The starting design is an antibody Fv that sits against a largely helical face of its target, a DUF222 domain-containing protein from Demequina. Every structure and every effect on binding described here is computed, and none is measured.

Target sequence: MGLERTHREVIRLRAEYRQEPRAGALRLAQQLSWYSMELALAKQYDKSEQAWAEAFDVARHVLDEGGPTQYERTELIRIGVGAARAMRMVGLEAEATAVVEETELQYAKLVATAEDPTMVLAIRGAILGVRAEACREHGDRAGEIDVLCESVLEMLAGSEASPQIIGSMLRDPLRHLHDLLTEDAAR

Starting design: VH: QVQLVESGGGVVQPGRSLRLSCAASGFTFFLHSMHWVRQAPGKGLEWVAVIEPAGKKTYSVDSVKGRFTISRDNSKNTLFLQMNSLRAEDTAVYYCAKQRSSRKKDYGLDVWGQGTTVTVSS VL: QSVLTQPPSVSAAPGQKVTISCSGSSSNIGSNGASWYQQLPGTAPKLLIYDNDERASGIPDRFSGSKSGTSTTLGITGLQTGDEADYYCGTWDSSLNAGVFGGGTKLTVL

A model of the two together, with the target as the first chain:
């Protein structure tokens, strides 16, 4: 899983993308987002940012007229959530905020057309997770609790459709809320 | 392919208002801080304003504070400059410009439009 | 006066080297990345250099940048007549919370 191997795959997928932009866009965007994270971990921040920028530029071909499939939109949201986390790690807070807002817009479109409520809730949980992380990094404890509560309430409202799967999704947000509230009590 | 196109310039009397627009294409607009830079006839570049990717924070040069408002519509890939209480010294070509990166201490405007001319005269 | 100070003009013969200086302060050049722009007559500015010494995409390596303390310098080697233009330095000023430009330098290739 080295930087060199990931870079070679980006080069290959970029060539395919240039040949057929719409068909190659998602795979290249996914690989670029992976490469950008590896670059950030290796502290090559300028190259990491260039890779993220290319990933999002490529991904907009998936969002063009005709629109993404439901699967493609789900994957674009996952890319966006991962990107926002990485951008915060390297100090790109304004960009991370903008990406989160874009994923929320894409989520709204997913909700309008989704066939599987469990998948919709999983994606919503991922978005709210990254919002809670932003609150924590800014010292906004009340905001973090509010976002985690929102996540839990939305999953509970949707649990009737897939109670076992949604129940397992609740575990981490509830544990995190418990830790926050217990930390408050101990101070 | 990457392109910024300004519009909305014109000739107006002092005290009037204009709204400039900048249409962006070929790049992911919502990821970039966007700027307005102006150039009076025969003069140098003067930075006017910037808006962050999410649109939450803006900054502007002191001479236009309270009169000019920068805004953006990320769903339409469009940047705006609302110019109120125009003065003769606001006469300039107004450029829309894209910031390449918001990383700390990294500053560069890597894509510019061709500009739109604002003339403020009686 | 401009926040950043540049000479108003410089000149050199084709094939020669020229440098253009830009003086700022600790709140701008001293703290933030400097950038350089070329403006050919009748056109929009074009980014040459960012982050003090990084060339923008498509800029030939005869254009170079450097920073020392609160000053930045643009270097151009192998001068061509097509390099006649106005050149601006720019950066962010953390005290003013503003972008700032130098007053510009007119390059004449004799």
């Amino acid at each position: 899983m080295g930087l060199e191997r990931t870079h070679r795959e980006v080069i290959r997928l970029r060539a395919e993308y240039r040949q057929e932009p719409r068909a190659g866009a998602l795979r290249l965007a996914q690989q670029l987002s992976w490469y950008s994270m590896e670059l950030a971990l290796a502290k090559q921040y300028d190259k990491s940012e260039q890779a993220w920028a290319e990933a999002f530029d490529v991904a907009r071909h998936v969002l063009d007229e005709g629109g993404p499939t439901q699967y493609e939109r789900t994957e674009l949201i996952r890319i966006g959530v991962g990107a926002a986390r990485a951008m915060r790690m390297v100090g790109l807070e304004a960009e991370a905020t903008a990406v989160v807002e874009e994923t929320e817009l894409q989520y709204a479109k997913l909700v309008a057309t989704a066939e599987d409520p469990t998948m919709v809730l999983a994606i919503r949980g991922a978005i709210l997770g990254v919002r809670a992380e932003a609150c924590r990094e800014h010292g906004d404890r009340a905001g973090e609790i509010d976002v985690l509560c929102e996540s839990v309430l939305e999953m509970l409202a949707g649990s009737e459709a897939s109670p076992q799967i949604i129940g397992s999704m609740l575990r981490d947000p509830l544990r995190h809320l418990h830790d926050l509230l217990t930390e408050d009590a101990a101070r | 392919q990457v392109q910024l196109v300004e519009s909305g310039g014109g000739v107006v009397q002092p005290g009037r208002s204009l709204r400039l627009s900048c249409a962006a294409s070929g790049f992911t607009f919502f990821l970039h801080s966007m700027h307005w830079v102006r150039q009076a006839p025969g003069k140098g570049l003067e930075w006017v304003a910037v808006i962050e990717p999410a649109g939450k924070k803006t900054y502007s040069v002191d001479s236009v504070k309270g009169r000019f408002t920068i805004s953006r519509d990320n769903s339409k890939n469009t940047l705006f400059l609302q110019m109120n209480s125009l003065r003769a010294e606001d006469t300039a070509v107004y450029y829309c410009a894209k910031q390449r990166s918001s990383r700390k201490k990294d500053y560069g405007l890597d894509v510019w439009g061709q500009g739109t001319t604002v003339t403020v005269s009686s | 006066q401009s926040v950043l100070t540049q000479p108003p003009s410089v000149s050199a013969a084709p094939g020669q080297k020229v440098t253009i200086s830009c003086s700022g302060s600790s709140s701008n050049i001293g703290s933030n990345g400097a950038s350089w722009y070329q403006q050919l007559p009748g056109t929009a500015p074009k980014l040459l250099i960012y982050d003090n010494d990084e060339r923008a995409s498509g800029i030939p390596d005869r254009f170079s940048g450097s920073k020392s303390g609160t000053s930045t310098t643009l270097g151009i080697t192998g001068l061509q007549t097509g390099d006649e233009a106005d050149y601006y330095c720019g950066t962010w000023d953390s005290s003013l919370n503003a972008g700032v430009f130098g007053g510009g330098t007119k390059l004449t290739v004799l």

Residues are numbered sequentially along each chain, not by an antibody scheme. The contacts come from the heavy-chain loops. In CDR-H1, G26 and T28 hydrogen-bond to target R60 and D57 respectively, while T28, F30 and L31 gather around target F56. CDR-H2 lies along the target helix bearing A94, E95, T97 and A98, and heavy-chain K56 pairs with target E101. CDR-H3 reaches target Y45, D46, E49, L92 and E95.

## Mutant 1: S102M

Problem: What does heavy-chain S102M, in CDR-H3, do to the starting design?

Solution: Predicted binding is improved, and the mutation is kept. Serine hydrogen-bonds to target E95, whereas methionine lies against target E49, W52, L92 and E95 and makes a backbone hydrogen bond to E49. The longer, nonpolar side chain probably covers surface that serine leaves open. Elsewhere, heavy-chain R100 gains a salt bridge to target D46, and heavy-chain T28 loses its backbone hydrogen bond to target D57.

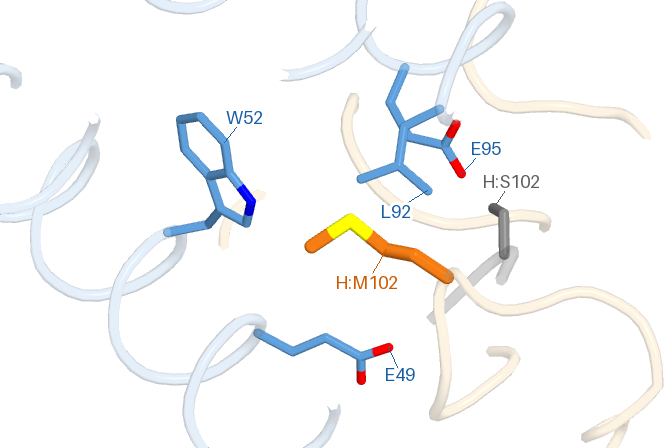
Heavy-chain S102M beside target E49, W52, L92 and E95, with the old side chain gray, the new one orange and target residues blue. Dashes in these pictures mark polar contacts in a single prediction; the discussion ignores those that don't recur across predictions.

## Mutant 2: P53K

Problem: How does heavy-chain P53K, in CDR-H2, compare with the best design so far?

Solution: It comes out far behind in the prediction and is dropped. Proline rests on target A94 and E95, but the mutant cannot be placed reliably on the target. Lysine may be too long for this spot, despite the nearby negative charge.

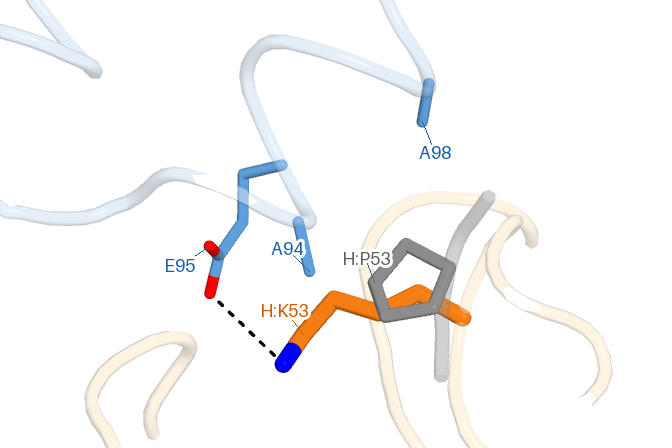
Heavy-chain P53K with target A94, E95 and A98.

## Mutant 3: R103V

Problem: What follows when heavy-chain R103V removes a charge from CDR-H3?

Solution: The predicted loss is large, so arginine stays. It leans on target Y45, while the valine mutant has no dependable bound arrangement to inspect. One possibility is that valine, which branches close to the backbone, crowds or reshapes the loop.

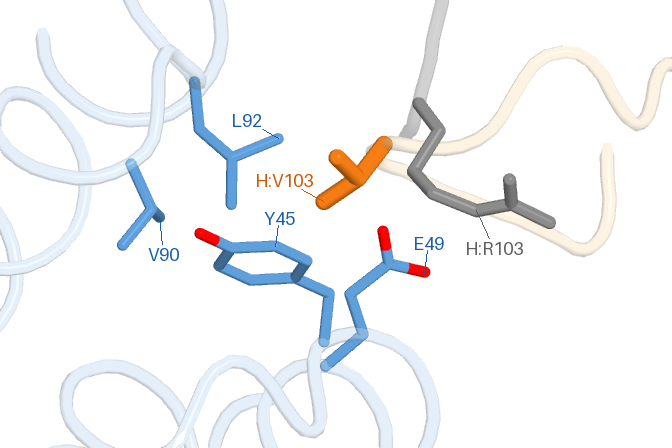
Heavy-chain R103V with target Y45, E49, V90 and L92.

## Mutant 4: A54L, K56E and R103L

Problem: How do heavy-chain A54L and K56E in CDR-H2 fare together with R103L in CDR-H3?

Solution: This mutant is a much poorer predicted binder and is set aside. Beforehand, heavy-chain A54 touches target T97 and A98, heavy-chain K56 pairs with target E101, and heavy-chain R103 meets target Y45. Afterwards, the placement is uncertain. Charge repulsion from target E101 or crowding by either leucine could contribute, but no single mutation can be blamed.

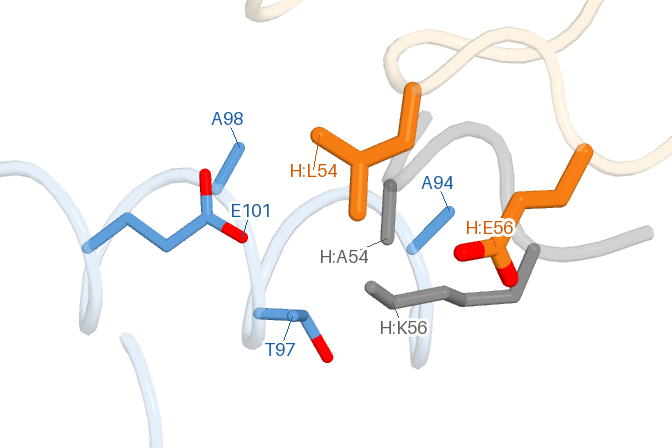
Heavy-chain A54L and K56E with target A94, T97, A98 and E101.

## Mutant 5: L31Y

Problem: Heavy-chain L31Y adds an aromatic ring to CDR-H1. What is the result?

Solution: Predicted binding is sharply reduced, and leucine is retained. In the best design so far it sits against target F56 and E95. Tyrosine yields no trustworthy complex, perhaps because its rigid ring and hydroxyl do not fit a space suited to leucine.

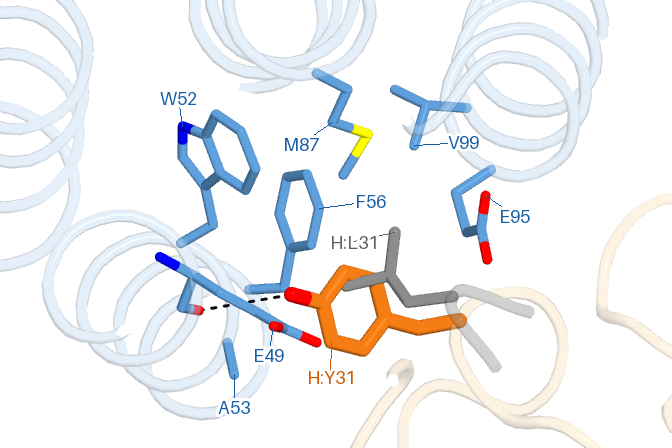
Heavy-chain L31Y among target residues including W52, F56, M87 and E95.

## Mutant 6: M102L

Problem: Does heavy-chain M102L, in CDR-H3, change the prediction?

Solution: Predicted binding is essentially unchanged, so methionine remains. Leucine preserves the backbone hydrogen bond to target E49 and the packing against target E49, L92 and E95. It gives up target W52, while heavy-chain R103 gains contact with target E49. Either nonpolar side chain seems able to cover this patch.

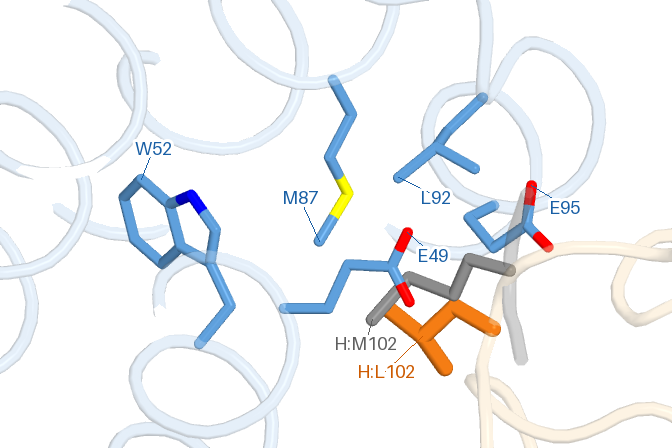
Heavy-chain M102L with target E49, W52, M87, L92 and E95.

## Mutant 7: L31S

Problem: What happens when heavy-chain L31S puts a small polar residue in CDR-H1?

Solution: The mutant scores far below the best design so far and is discarded. Leucine's contacts with target F56 and E95 give way to a complex too uncertain to read. Taken with L31Y, this suggests that the position needs a medium-sized hydrophobic side chain.

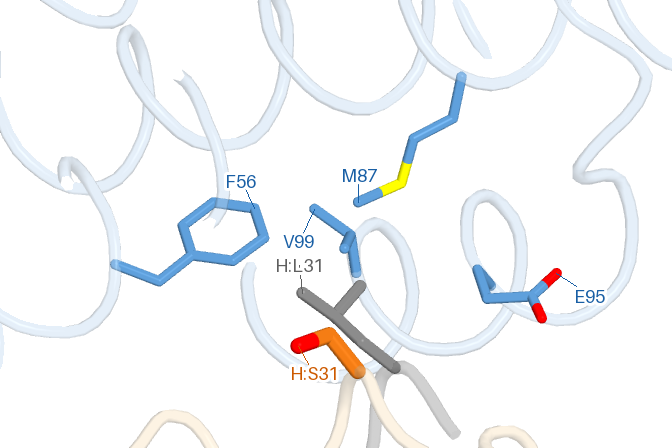
Heavy-chain L31S with target F56, M87, E95 and V99.

## Mutant 8: R103G

Problem: Heavy-chain R103G removes a CDR-H3 side chain altogether. How does it fare?

Solution: It comes out about level in the prediction and is not carried forward. Arginine's contact with target Y45 is exchanged for a backbone hydrogen bond to target E95, and heavy-chain M102 loses touch with target L92. The new bond may compensate. Since arginine is dispensable here, the R103V loss more likely reflects something valine introduces.

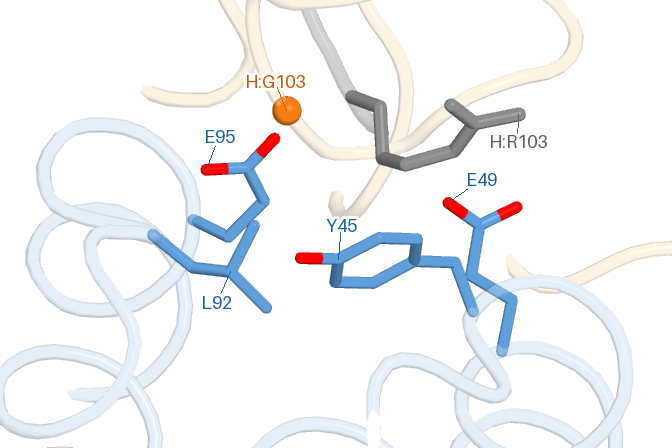
Heavy-chain R103G with target Y45, E49, L92 and E95.

## Mutant 9: P53A, D106K and L109M

Problem: What is the combined effect of heavy-chain P53A in CDR-H2 with D106K and L109M in CDR-H3?

Solution: They bring a predicted gain, and all three are kept. Alanine holds proline's contact with target E95 but not with A94. The new lysine just grazes target D46, where aspartate had no lasting contact, and heavy-chain position 109 makes no steady contact before or after. Heavy-chain R103 also settles against target L92. Swapping a negative charge for a positive one near an acidic surface plausibly helps, but the contributions cannot be separated.

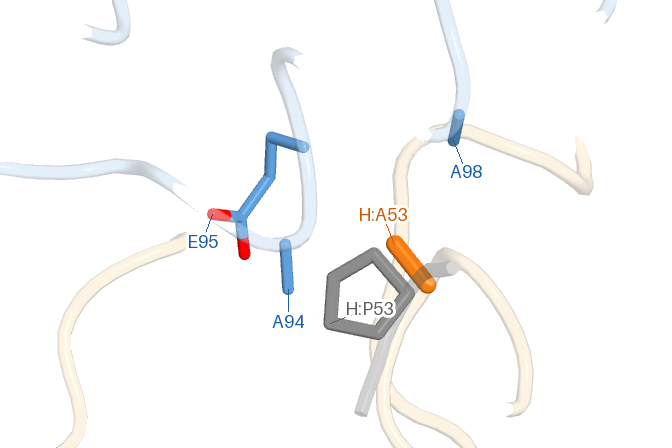
Heavy-chain P53A with target A94, E95 and A98.

## Mutant 10: M102S

Problem: Heavy-chain M102S returns this CDR-H3 position to serine. How does that play out in the updated design?

Solution: It causes a large predicted loss, so methionine stays. Packing against target E49, L92 and E95 is replaced by a hydrogen bond to E95. Heavy-chain R103 gains a salt bridge to target D46 but loses its hydrogen bond to the backbone of target V90. As in mutant 1, nonpolar coverage appears to be worth more than serine's polar contact.

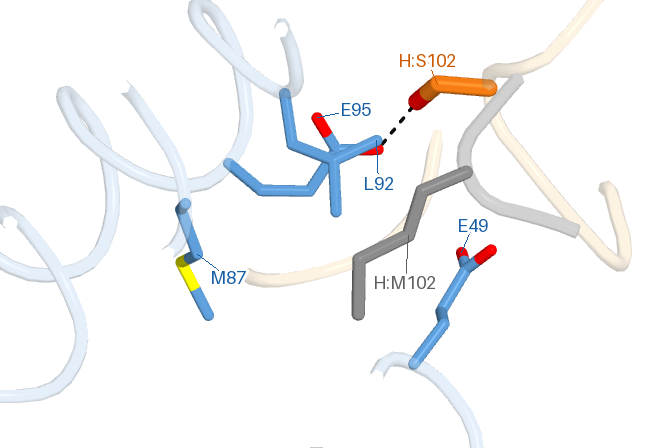
Heavy-chain M102S with target E49, M87, L92 and E95.

## Mutant 11: A54D

Problem: What does an acidic residue do in CDR-H2, as in heavy-chain A54D?

Solution: The mutant is a better predicted binder and becomes the best design so far. Aspartate keeps alanine's contacts with target T97 and A98 and extends to A94. Heavy-chain K106 takes over from heavy-chain R100 in a salt bridge with target D46, and heavy-chain K56 loses its bridge to target E101. These mixed changes do not clearly explain the gain.

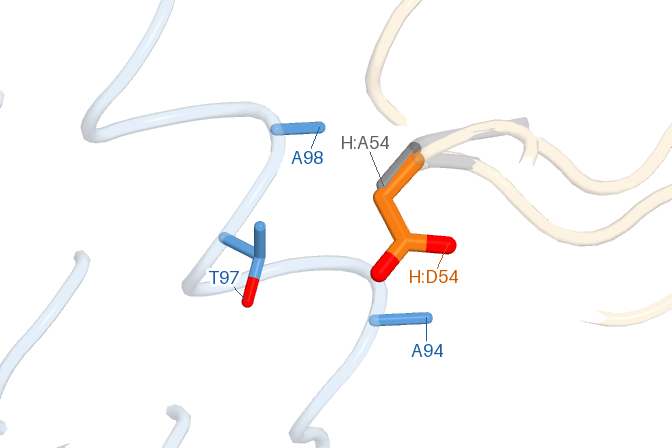
Heavy-chain A54D with target A94, T97 and A98.

## Mutant 12: T28L

Problem: How does the design respond to heavy-chain T28L in CDR-H1?

Solution: Predicted binding is greatly reduced, and threonine is retained. It nestles against target F56 and hydrogen-bonds to target D57 and to the backbone of both residues. No reliable placement emerges with leucine, which is bulkier and lacks a hydroxyl, so it probably disrupts this network.

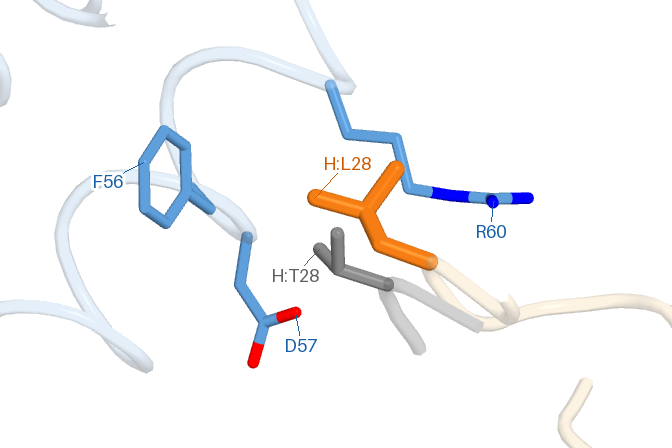
Heavy-chain T28L with target F56, D57 and R60.

## Mutant 13: D54T

Problem: Where does heavy-chain D54T, a neutral polar replacement in CDR-H2, rank?

Solution: It scores below the best design so far, so aspartate stays. Both side chains touch target A94, T97 and A98, leaving the loss unexplained by contacts. Aspartate's charge or shape may matter in some less direct way.

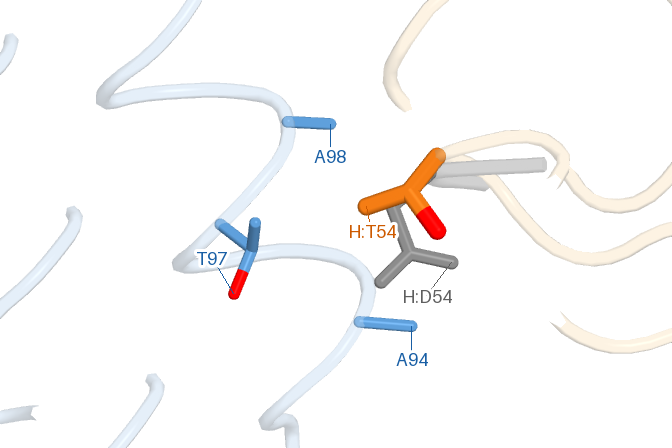
Heavy-chain D54T with target A94, T97 and A98.

## Mutant 14: G26W

Problem: What comes of adding a large side chain to CDR-H1 through heavy-chain G26W?

Solution: The mutant comes out behind in the prediction and is not kept. Tryptophan, like glycine, only brushes target R60, and heavy-chain T28 loses its hydrogen bond to the backbone of target F56. The added bulk may shift the loop without supplying useful contact.

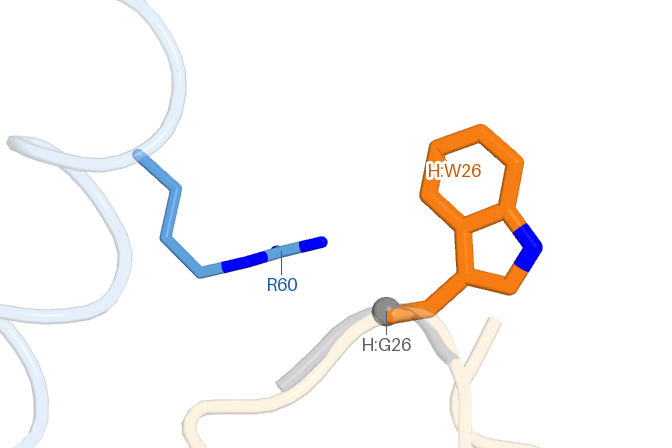
Heavy-chain G26W with target R60.

## What the predictions favor

The best design overall is mutant 11, carrying heavy-chain P53A, A54D, S102M, D106K and L109M with the light-chain sequence unchanged. It is a far better predicted binder than the starting design, and its interface is modelled with confidence.

Final design: VH: QVQLVESGGGVVQPGRSLRLSCAASGFTFFLHSMHWVRQAPGKGLEWVAVIEADGKKTYSVDSVKGRFTISRDNSKNTLFLQMNSLRAEDTAVYYCAKQRSMRKKKYGMDVWGQGTTVTVSS VL: QSVLTQPPSVSAAPGQKVTISCSGSSSNIGSNGASWYQQLPGTAPKLLIYDNDERASGIPDRFSGSKSGTSTTLGITGLQTGDEADYYCGTWDSSLNAGVFGGGTKLTVL

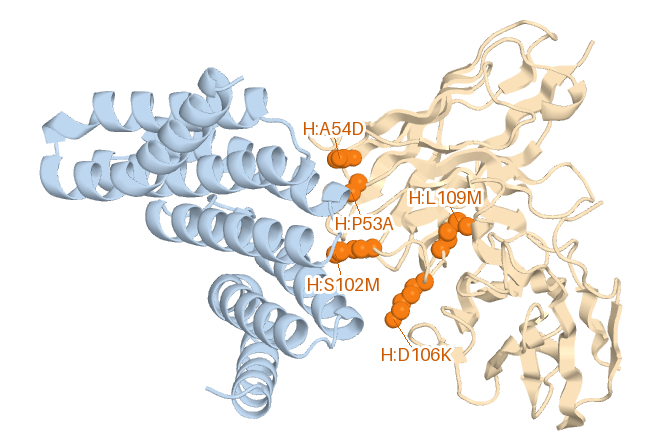
The whole final complex, with the target pale blue, the binder pale orange and side chains that differ from the start as orange spheres.

Around target F56 and D57, the predictions favor a hydrogen-bonding threonine at heavy-chain 28 and leucine at 31. Heavy-chain F30 adds packing there, although it is never varied. Along the target helix from A94 to A98, they favor a compact alanine or proline at heavy-chain 53, and aspartate over alanine or threonine at 54.

In CDR-H3, the clearest preference is for methionine or leucine at heavy-chain 102, where the final methionine covers target E49, M87, L92 and E95. Polar contacts surround it: heavy-chain S101 hydrogen-bonds to target E49, while heavy-chain R103 and K106 form salt bridges with target E49 and D46 respectively. Glycine can stand in for that arginine in the design where it is tried.

On the heavy chain, the predictions argue against tryptophan at 26, leucine at 28, tyrosine or serine at 31, lysine at 53, serine at 102, valine at 103, and the combination of A54L, K56E and R103L.